# A Nanobody on a Charged Helical Face of Ribonuclease VapC

How do you hold a surface that is both charged and greasy? The target, ribonuclease VapC, poses that problem: its binding site, mostly helical, mixes acidic and basic side chains with a strip of hydrophobic ones. A binder must pair each charge with its opposite, keep like charges apart, and still bury something oily. VapC proteins are the toxin half of bacterial toxin–antitoxin pairs and act by cutting RNA.

The binder is a nanobody, a single antibody domain that makes contact mainly through three loops, CDR1 to CDR3. Residues are counted straight along each chain, not by an antibody scheme.

Target, ribonuclease VapC: MTAAIDTNVLAYAQGVNDPARLSEAEALLRAIGTNAVLPTIVLAELFYVLIRKGRRTHAEARDIVLEWARVIPVLQQRPHWLNAAVELAAAHRLGIWDAAILDAAADAGCELLLSEDMQHGFRWRGVTVVDPFAQPDHPLLERLRAES

Starting nanobody: QVQLQESGGGLVQAGGSLRLSCAASGRTSTILAMGWFRQAPGKEREFVAAIRSILGPTKYVDSVKGRFTISRDNSKNTVYLEMNSLKPEDTAVYYCGALTTSTDDWDNPELYRYWGQGTQVTVSS

Predicted starting complex, target first:
């Protein structure tokens, strides 16, 4: 079982947005281990978040993003991802970047996308969106931890 | 911008145990790894163990595998080296280092920008 990780989970693990969530986000990511994957759009968004909200310099943000990419496997966007993303976003009223992340997760065969901001329980092309902070006991999330 | 303070060194008999601590302060959010290095008299500083800040992967020099364990507290500001089954050849000054650049070469002391003052470990036979 493989789970794609949305930007807000990494932001929490970096102490950004809500420092109270740092330990929970880290524990989640350690428990998943090598069954987690990072879409490239998520890493690009993290770079922005670290600078704008996290008060890191560009050089610090570069090193942090590259370090995440060393620790968790990175998913590339497929060719023509934009076509799929805009159709998904229009059909389900998703933000374009959320749709791009979901498309990447689906193309990679992920069963889960861990996201606070997308609709919890949304399912598309075999990917189920789960809010790991609101639903830490979700059956798919528990299976992911057990298989890690 | 980062300050490191080691503690926990001392004199111990062969086969004994010690626990070293390294407390980081300052701009600790820039730390990507913390490592333990050691220097015996007349020798160069050599790698012992390191732990990455993100998700905690560890690395050890072969001569200490199975005997030493590197770990950290929940804040990530303090790193520990638990040393068991100590041998006279482990006698050295142990230094804590902090790495602020992303690299695969995290066992290379030349890439570590910040260092503590060191703590003496002496293992008597």
């Amino acid at each position: 079982m493989t789970a794609a990780i949305d930007t807000n989970v990494l932001a929490y693990a970096q102490g950004v947005n809500d420092p109270a969530r740092l330990s929970e986000a880290e524990a989640l990511l350690r428990a998943i281990g090598t069954n987690a994957v990072l879409p490239t759009i998520v890493l690009a968004e993290l770079f922005y978040v670290l600078i704008r909200k996290g008060r890191r310099t560009h050089a610090e943000a570069r090193d942090i993003v590259l370090e995440w990419a060393r620790v968790i496997p990175v998913l590339q966007q497929r060719p023509h991802w934009l076509n799929a993303a805009v159709e998904l976003a229009a059909a389900h009223r998703l933000g374009i970047w959320d749709a791009a992340i979901l498309d990447a997760a689906a193309d990679a065969g992920c069963e889960l996308l861990l996201s606070e901001d997308m609709q919890h329980g949304f399912r598309w092309r075999g990917v189920t969106v789960v809010d790991p902070f609101a639903q830490p006991d979700h059956p798919l999330l528990e299976r992911l931890r057990a298989e890690s | 911008q980062v300050q490191l303070q080691e503690s926990g060194g001392g004199l111990v008999q062969a086969g004994g145990s010690l626990r070293l601590s390294c407390a980081a302060s300052g701009r600790t959010s820039t730390i990507l790894a913390m490592g333990w290095f050691r220097q015996a008299p007349g020798k160069e500083r050599e790698f012992v163990a390191a732990i990455r800040s993100i998700l905690g992967p560890t690395k050890y020099v072969d001569s200490v595998k199975g005997r030493f364990t590197i770990s950290r507290d929940n804040s990530k500001n303090t790193v520990y080296l638990e040393m068991n089954s100590l041998k006279p050849e482990d006698t050295a000054v142990y230094y804590c280092g902090a790495l602020t650049t992303s690299t695969d070469d995290w066992d290379n002391p030349e890439l570590y920008r910040y260092w503590g003052q060191g703590t003496q470990v002496t293992v008597s036979s």

Every structure and every verdict here is computed: a structure prediction model's own confidence in the interface stands in for a laboratory measurement.

In the starting model, the binder's R27 (CDR1) forms a salt bridge with the target's E60, R52 (CDR2) with E67, and D104 (CDR3) with R70. The binder's I54 and L55 (CDR2) cover the greasy strip around the target's W68 and V71. S102 (CDR3) hydrogen-bonds to the target's E67 and R70. Each trial below changes the best design so far.

## CDR1 and CDR2 over the acids and the greasy strip

**Trial 1** combines three mutations: R to H at position 27, S to Y at 29 and R to W at 52. The binder's R27 pairs with the target's E60, and S29 has no steady partner. R52 pairs with the target's E67, though it also sits near the like-charged R70. I'd call this trio a clear loser for binding the target, by a large predicted margin. The model finds no placement it trusts, so there are no new contacts to read. Tryptophan cannot replace arginine's charge opposite E67, which may contribute, but the three changes are not separated.

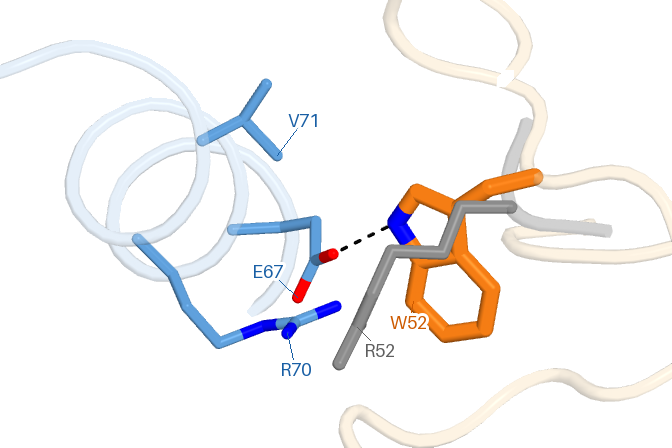
Close-up of R to W at position 52, old side chain gray and new one orange, with the target's E67, R70 and V71 in blue. Throughout, dashed lines are the polar contacts of just the one model drawn; the text counts only contacts that most of the models share.

**Trial 2** returns to the starting design and makes L to Y at 32, L to Y at 55 and D to W at 104. The binder's L32 rests on the target's D63, L55 nestles among L29, W68, V71 and I72, and D104 pairs with R70. With these mutations, this binder is predicted to grip the target far worse. Again the complex has no reliable pose. Tyrosine is bulkier and more polar than leucine, perhaps a poor match for the greasy strip at 55, though the blame remains shared.

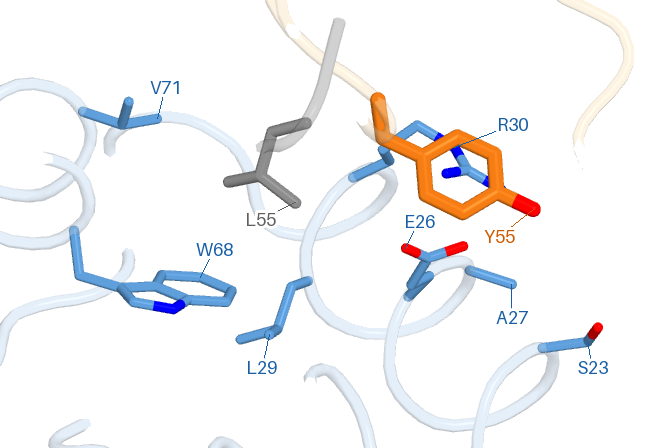
Close-up of L to Y at position 55, laid onto the earlier design's pose, with the target's S23, E26, A27, L29, R30, W68 and V71.

**Trial 3**, still from the starting design, pairs R to W at 52 with T to K at 101 and T to I at 103. The binder's R52 holds the target's E67; T101 only brushes D63, and T103 only grazes E67 and R70. With all three in place, the target is predicted to be engaged far worse than by the best design so far. The model cannot settle the interface. The missing positive charge opposite E67 is a plausible part of the cause, not a proven one.

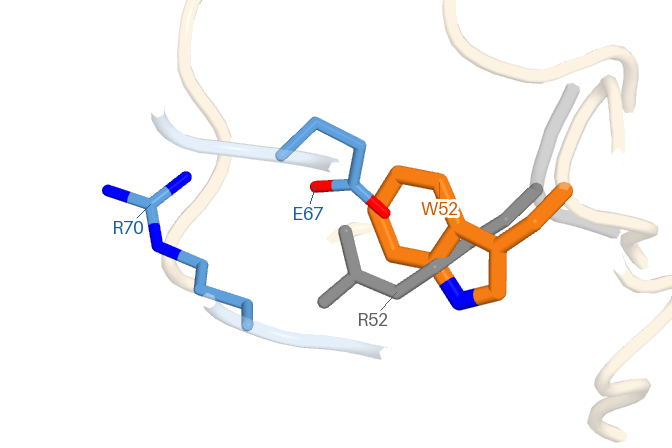
Close-up of R to W at position 52, with the target's E67 and R70.

**Trial 4** makes L to K at 32, R to Y at 52 and L to Y at 55, once more on the starting design. These binder residues lie against the target's D63, E67 and the greasy strip, respectively. I'd call the combination a loser for binding the target, and the predicted drop is large. No dependable contacts emerge. Tyrosine at 52, like tryptophan, carries no charge to offer E67; that may matter, but three changes moved at once.

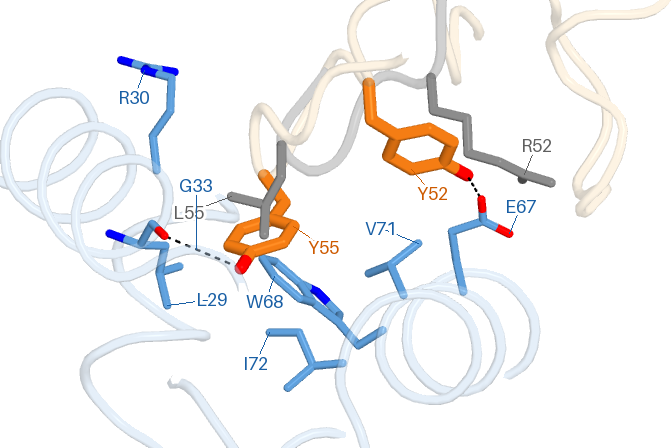
Close-up of R to Y at position 52 and L to Y at 55, with the target's L29, R30, G33, E67, W68, V71 and I72.

## CDR3 beside R70, and the rim of CDR1

**Trial 5** is a single mutation on the starting design: T to F at position 103. The binder's T103 makes only slight contact with the target's E67 and R70. With F103, this binder is predicted to grip the target worse. The new ring still only skims R70, and the neighbouring S102 no longer packs against D63. A bulky side chain that gains so little may be disturbing its useful neighbour.

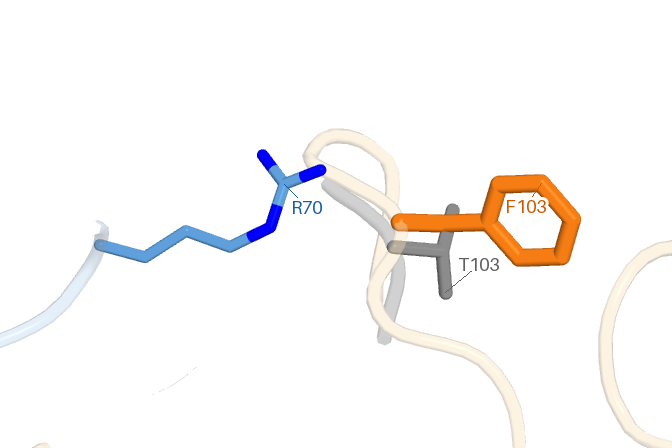
Close-up of T to F at position 103, with the target's R70.

**Trial 6** changes R to Y at 27 and D to W at 104, again on the starting design. Both old residues make salt bridges, R27 with the target's E60 and D104 with its R70. With the pair in place, the target is predicted to be engaged about as well as by the best design so far, so neither mutation is kept. Y27 hydrogen-bonds to E60, and W104 packs against R70. The binder's R52 shifts its packing from E67 to R70, and T30 loses its packing on E60. A polar hydroxyl near an acid and an aromatic ring against an arginine are reasonable substitutes for the lost charge pairs.

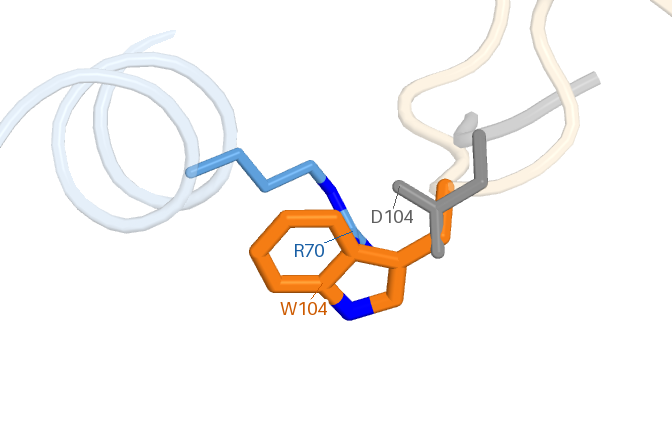
Close-up of D to W at position 104, with the target's R70.

**Trial 7** makes S to D at 29 and E to S at 110 on the starting design. Neither old residue has a steady contact with the target. I'd call this pair a winner for binding the target, as a prediction, and both mutations are carried forward. Yet neither D29 nor S110 shows a steady contact either, so the contacts do not explain the gain. A negative charge at 29 may suit a surface rich in arginines, but the two changes are not told apart.

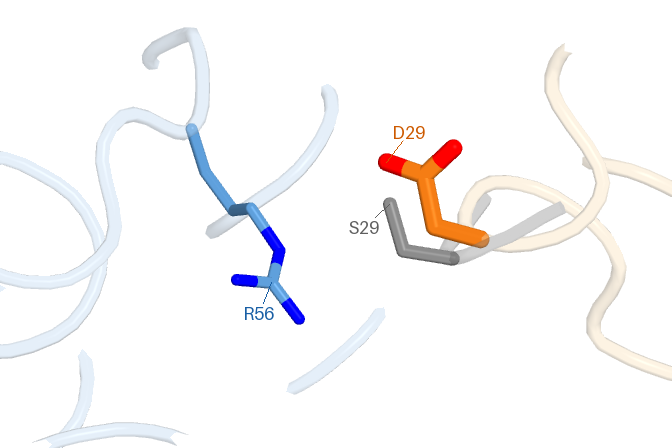
Close-up of S to D at position 29, with the target's R56.

**Trial 8** puts L to W at position 32 on that new best design. The binder's L32 rests on the target's D63. With W32, this binder is predicted to grip the target worse. The tryptophan packs on and hydrogen-bonds to E67 instead. Around it, D29 gains a salt bridge with R56, I54 reaches I64 and N74 hydrogen-bonds to E26, while R52 loses its packing on E67, I54 its packing on V71 and K76 its salt bridge with E26. The larger ring probably forces this reshuffle, at a net cost.

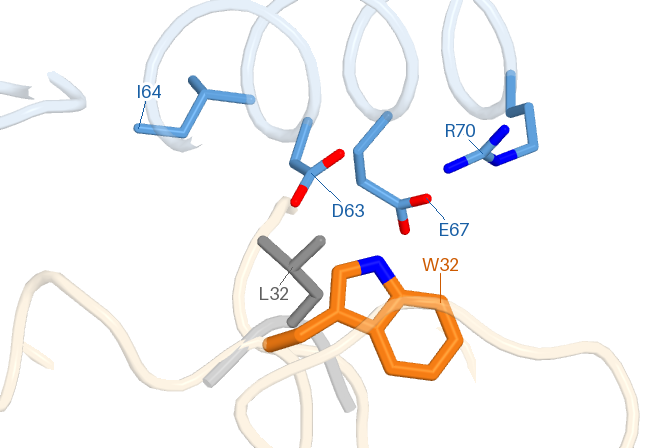
Close-up of L to W at position 32, with the target's D63, I64, E67 and R70.

## The CDR2 leucine and the CDR3 loop

**Trial 9** pairs L to V at 55 with S to D at 102. The binder's L55 sits among the target's L29, W68, V71 and I72. S102 packs on D63, L66 and E67, and hydrogen-bonds to D63, E67 and R70. With both mutations in place, the target is predicted to be engaged far worse than by the best design so far. The model offers no trustworthy pose. Aspartate would bring a negative charge close to two target acids, a likely source of repulsion, though the shorter valine may share the blame.

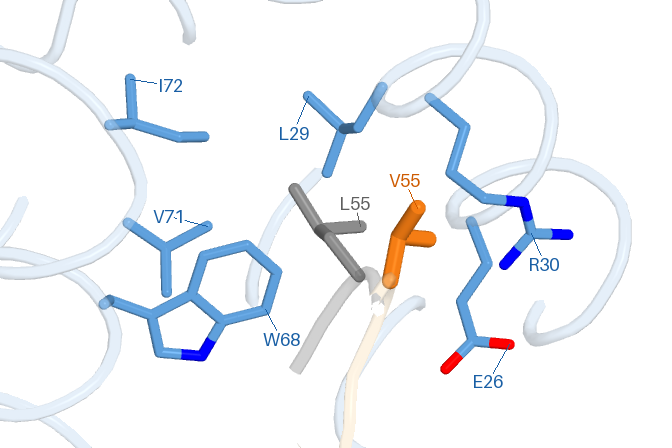
Close-up of L to V at position 55, laid onto the earlier design's pose, with the target's E26, L29, R30, W68, V71 and I72.

**Trial 10** tests T to I at position 101 alone. The binder's T101 lies at the margin of the target's D63. I'd call this mutation neutral for binding the target, as predicted, and it is not kept. I101 touches D63 just as lightly. With so little contact at stake, a change of polarity probably costs little.

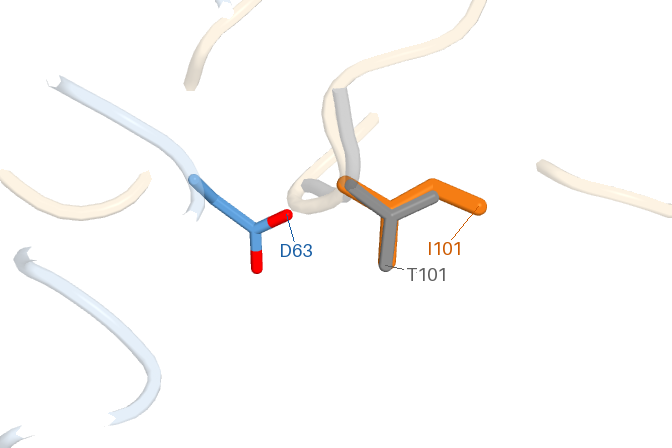
Close-up of T to I at position 101, with the target's D63.

**Trial 11** moves one residue back, with T to V at position 100. The binder's T100 also has only a faint contact with the target's D63. With V100, this binder is predicted to grip the target about the same, and the mutation is set aside. The faint contact persists, and the binder's K76 no longer crowds the like-charged R30. Valine is close to threonine in size, which may be why so little changes.

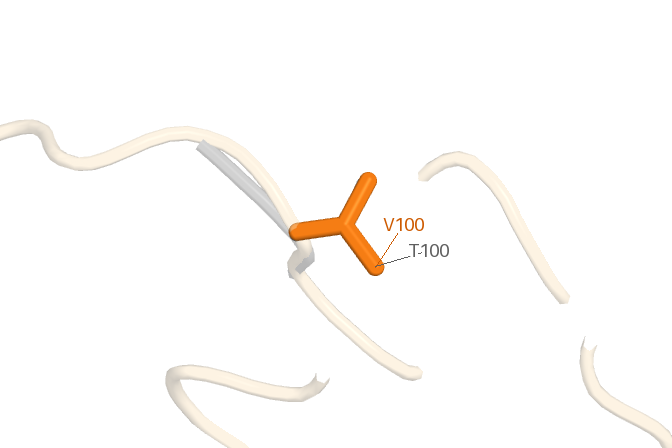
Close-up of T to V at position 100, where no target residue is close enough to be drawn.

## CDR1 at E60 and R56, and the loops together

**Trial 12** makes T to V at position 30. The binder's T30 scarcely meets the target's E60. With V30 in place, the target is predicted to be engaged better than by the best design so far, and the mutation is carried forward. V30 now packs on E60, D29 forms a salt bridge with R56, and L32 reaches I64. Valine's nonpolar side chain may rest well against the carbon chain of the glutamate.

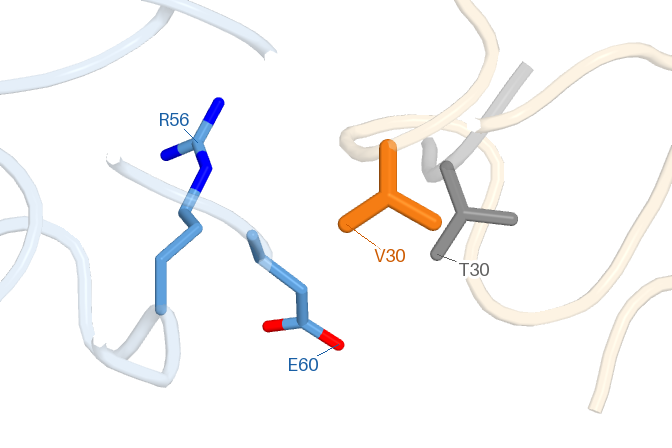
Close-up of T to V at position 30, with the target's R56 and E60.

**Trial 13** adds P to K at 57, L to N at 99 and T to I at 101. The binder's P57 and L99 have no steady contact with the target, and T101 just grazes D63. I'd call the trio a winner for binding the target, again as a prediction, and all three are carried forward. The contacts at these positions stay as they were, so they do not explain the gain. T to I at 101 was neutral alone, which hints that the other two matter, without proving it.

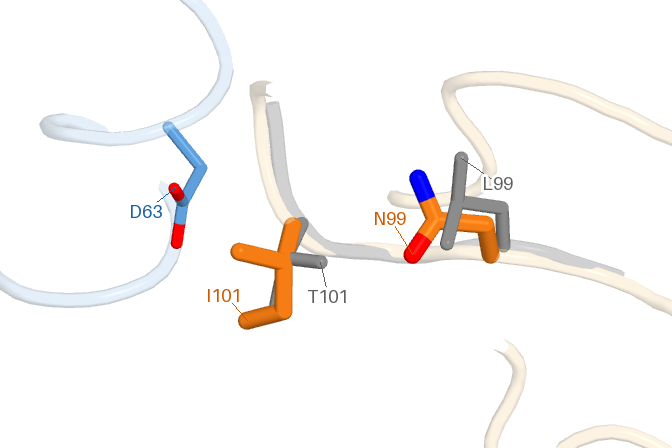
Close-up of L to N at position 99 and T to I at 101, with the target's D63.

**Trial 14** changes R to K at 27, D to N at 29 and L to K at 32. The binder's R27 pairs with the target's E60; D29 has a salt bridge and a backbone hydrogen bond to R56; L32 packs on D63, I64 and E67. With these mutations, this binder is predicted to grip the target far worse. No confident interface survives. Asparagine has no charge to pair with R56, a possible contributor, but the trial cannot single it out.

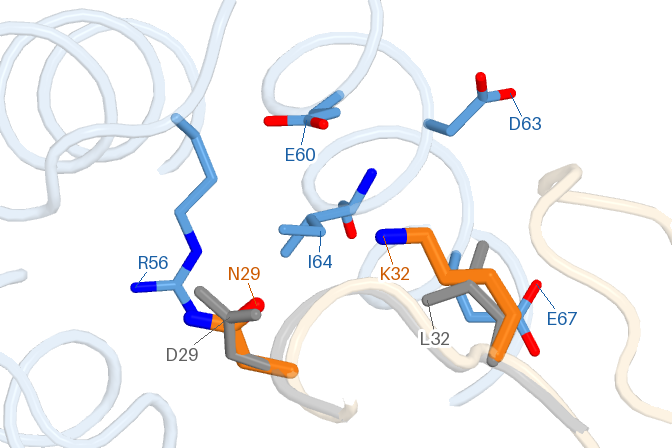
Close-up of D to N at position 29 and L to K at 32, laid onto the earlier design's pose, with the target's R56, E60, D63, I64 and E67.

**Trial 15** pairs L to I at 55 with D to S at 104. The binder's L55 packs on the target's L29, V71 and I72, and D104 pairs with R70. With both in place, the target is predicted to be engaged far worse than by the best design so far, and neither is kept. The model again gives no pose worth reading. Serine has neither a charge to pair with R70 nor a ring to pack on it, which may contribute alongside the reshaped side chain at 55.

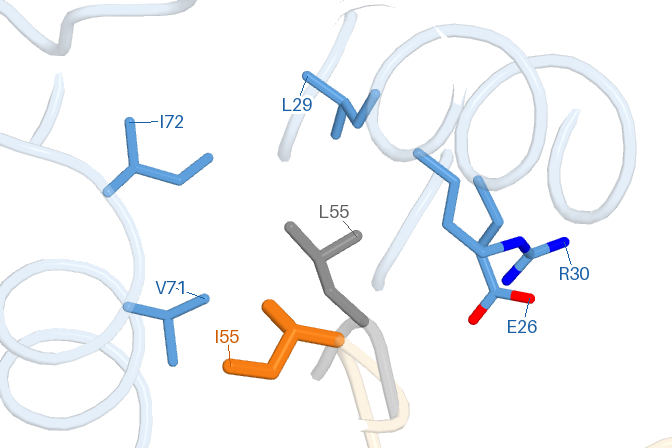
Close-up of L to I at position 55, laid onto the earlier design's pose, with the target's E26, L29, R30, V71 and I72.

The overall best is therefore the design from trial 13. It carries D29, V30, K57, N99, I101 and S110, and is predicted to bind far better than the starting nanobody.

Final nanobody: QVQLQESGGGLVQAGGSLRLSCAASGRTDVILAMGWFRQAPGKEREFVAAIRSILGKTKYVDSVKGRFTISRDNSKNTVYLEMNSLKPEDTAVYYCGANTISTDDWDNPSLYRYWGQGTQVTVSS

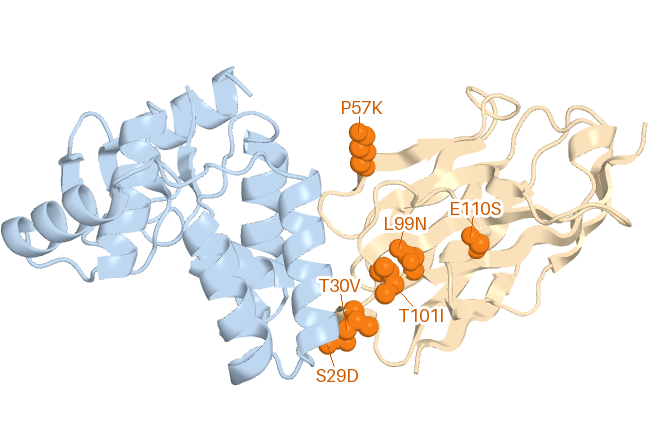
The whole final complex, target pale blue and binder pale orange, with the side chains that differ from the start shown as orange spheres.

## What this target wants from a binder

The predictions favor a binder that answers the target's charges in order. In CDR1, a positive residue at 27 suits E60, though tyrosine holds level when paired with tryptophan at 104. Aspartate at 29 can meet R56, and a small nonpolar residue at 30 can lie on E60. Leucine at 32 is the safest choice seen: tryptophan alone is worse, and tyrosine and lysine appear only in failing combinations.

In CDR2, keep arginine at 52 for E67 and leucine at 55 for the greasy strip. Every replacement tried at either position belongs to a combination that does far worse, so the advice is consistent but not isolated.

In CDR3, serine at 102 suits its crowded polar surroundings; aspartate there is suspect, not convicted. Keep 103 small, since phenylalanine alone does worse. At 104, aspartate pairs with R70; tryptophan can pack there instead, but its record is mixed. Positions 100 and 101 tolerate valine and isoleucine respectively.

Avoid uncharged replacements opposite E67, bulky rings where contact is slight, and extra negative charge beside D63 and E67. Finally, do not ignore positions without direct contacts: changes at 57, 99 and 110 accompany predicted gains that the contacts cannot explain.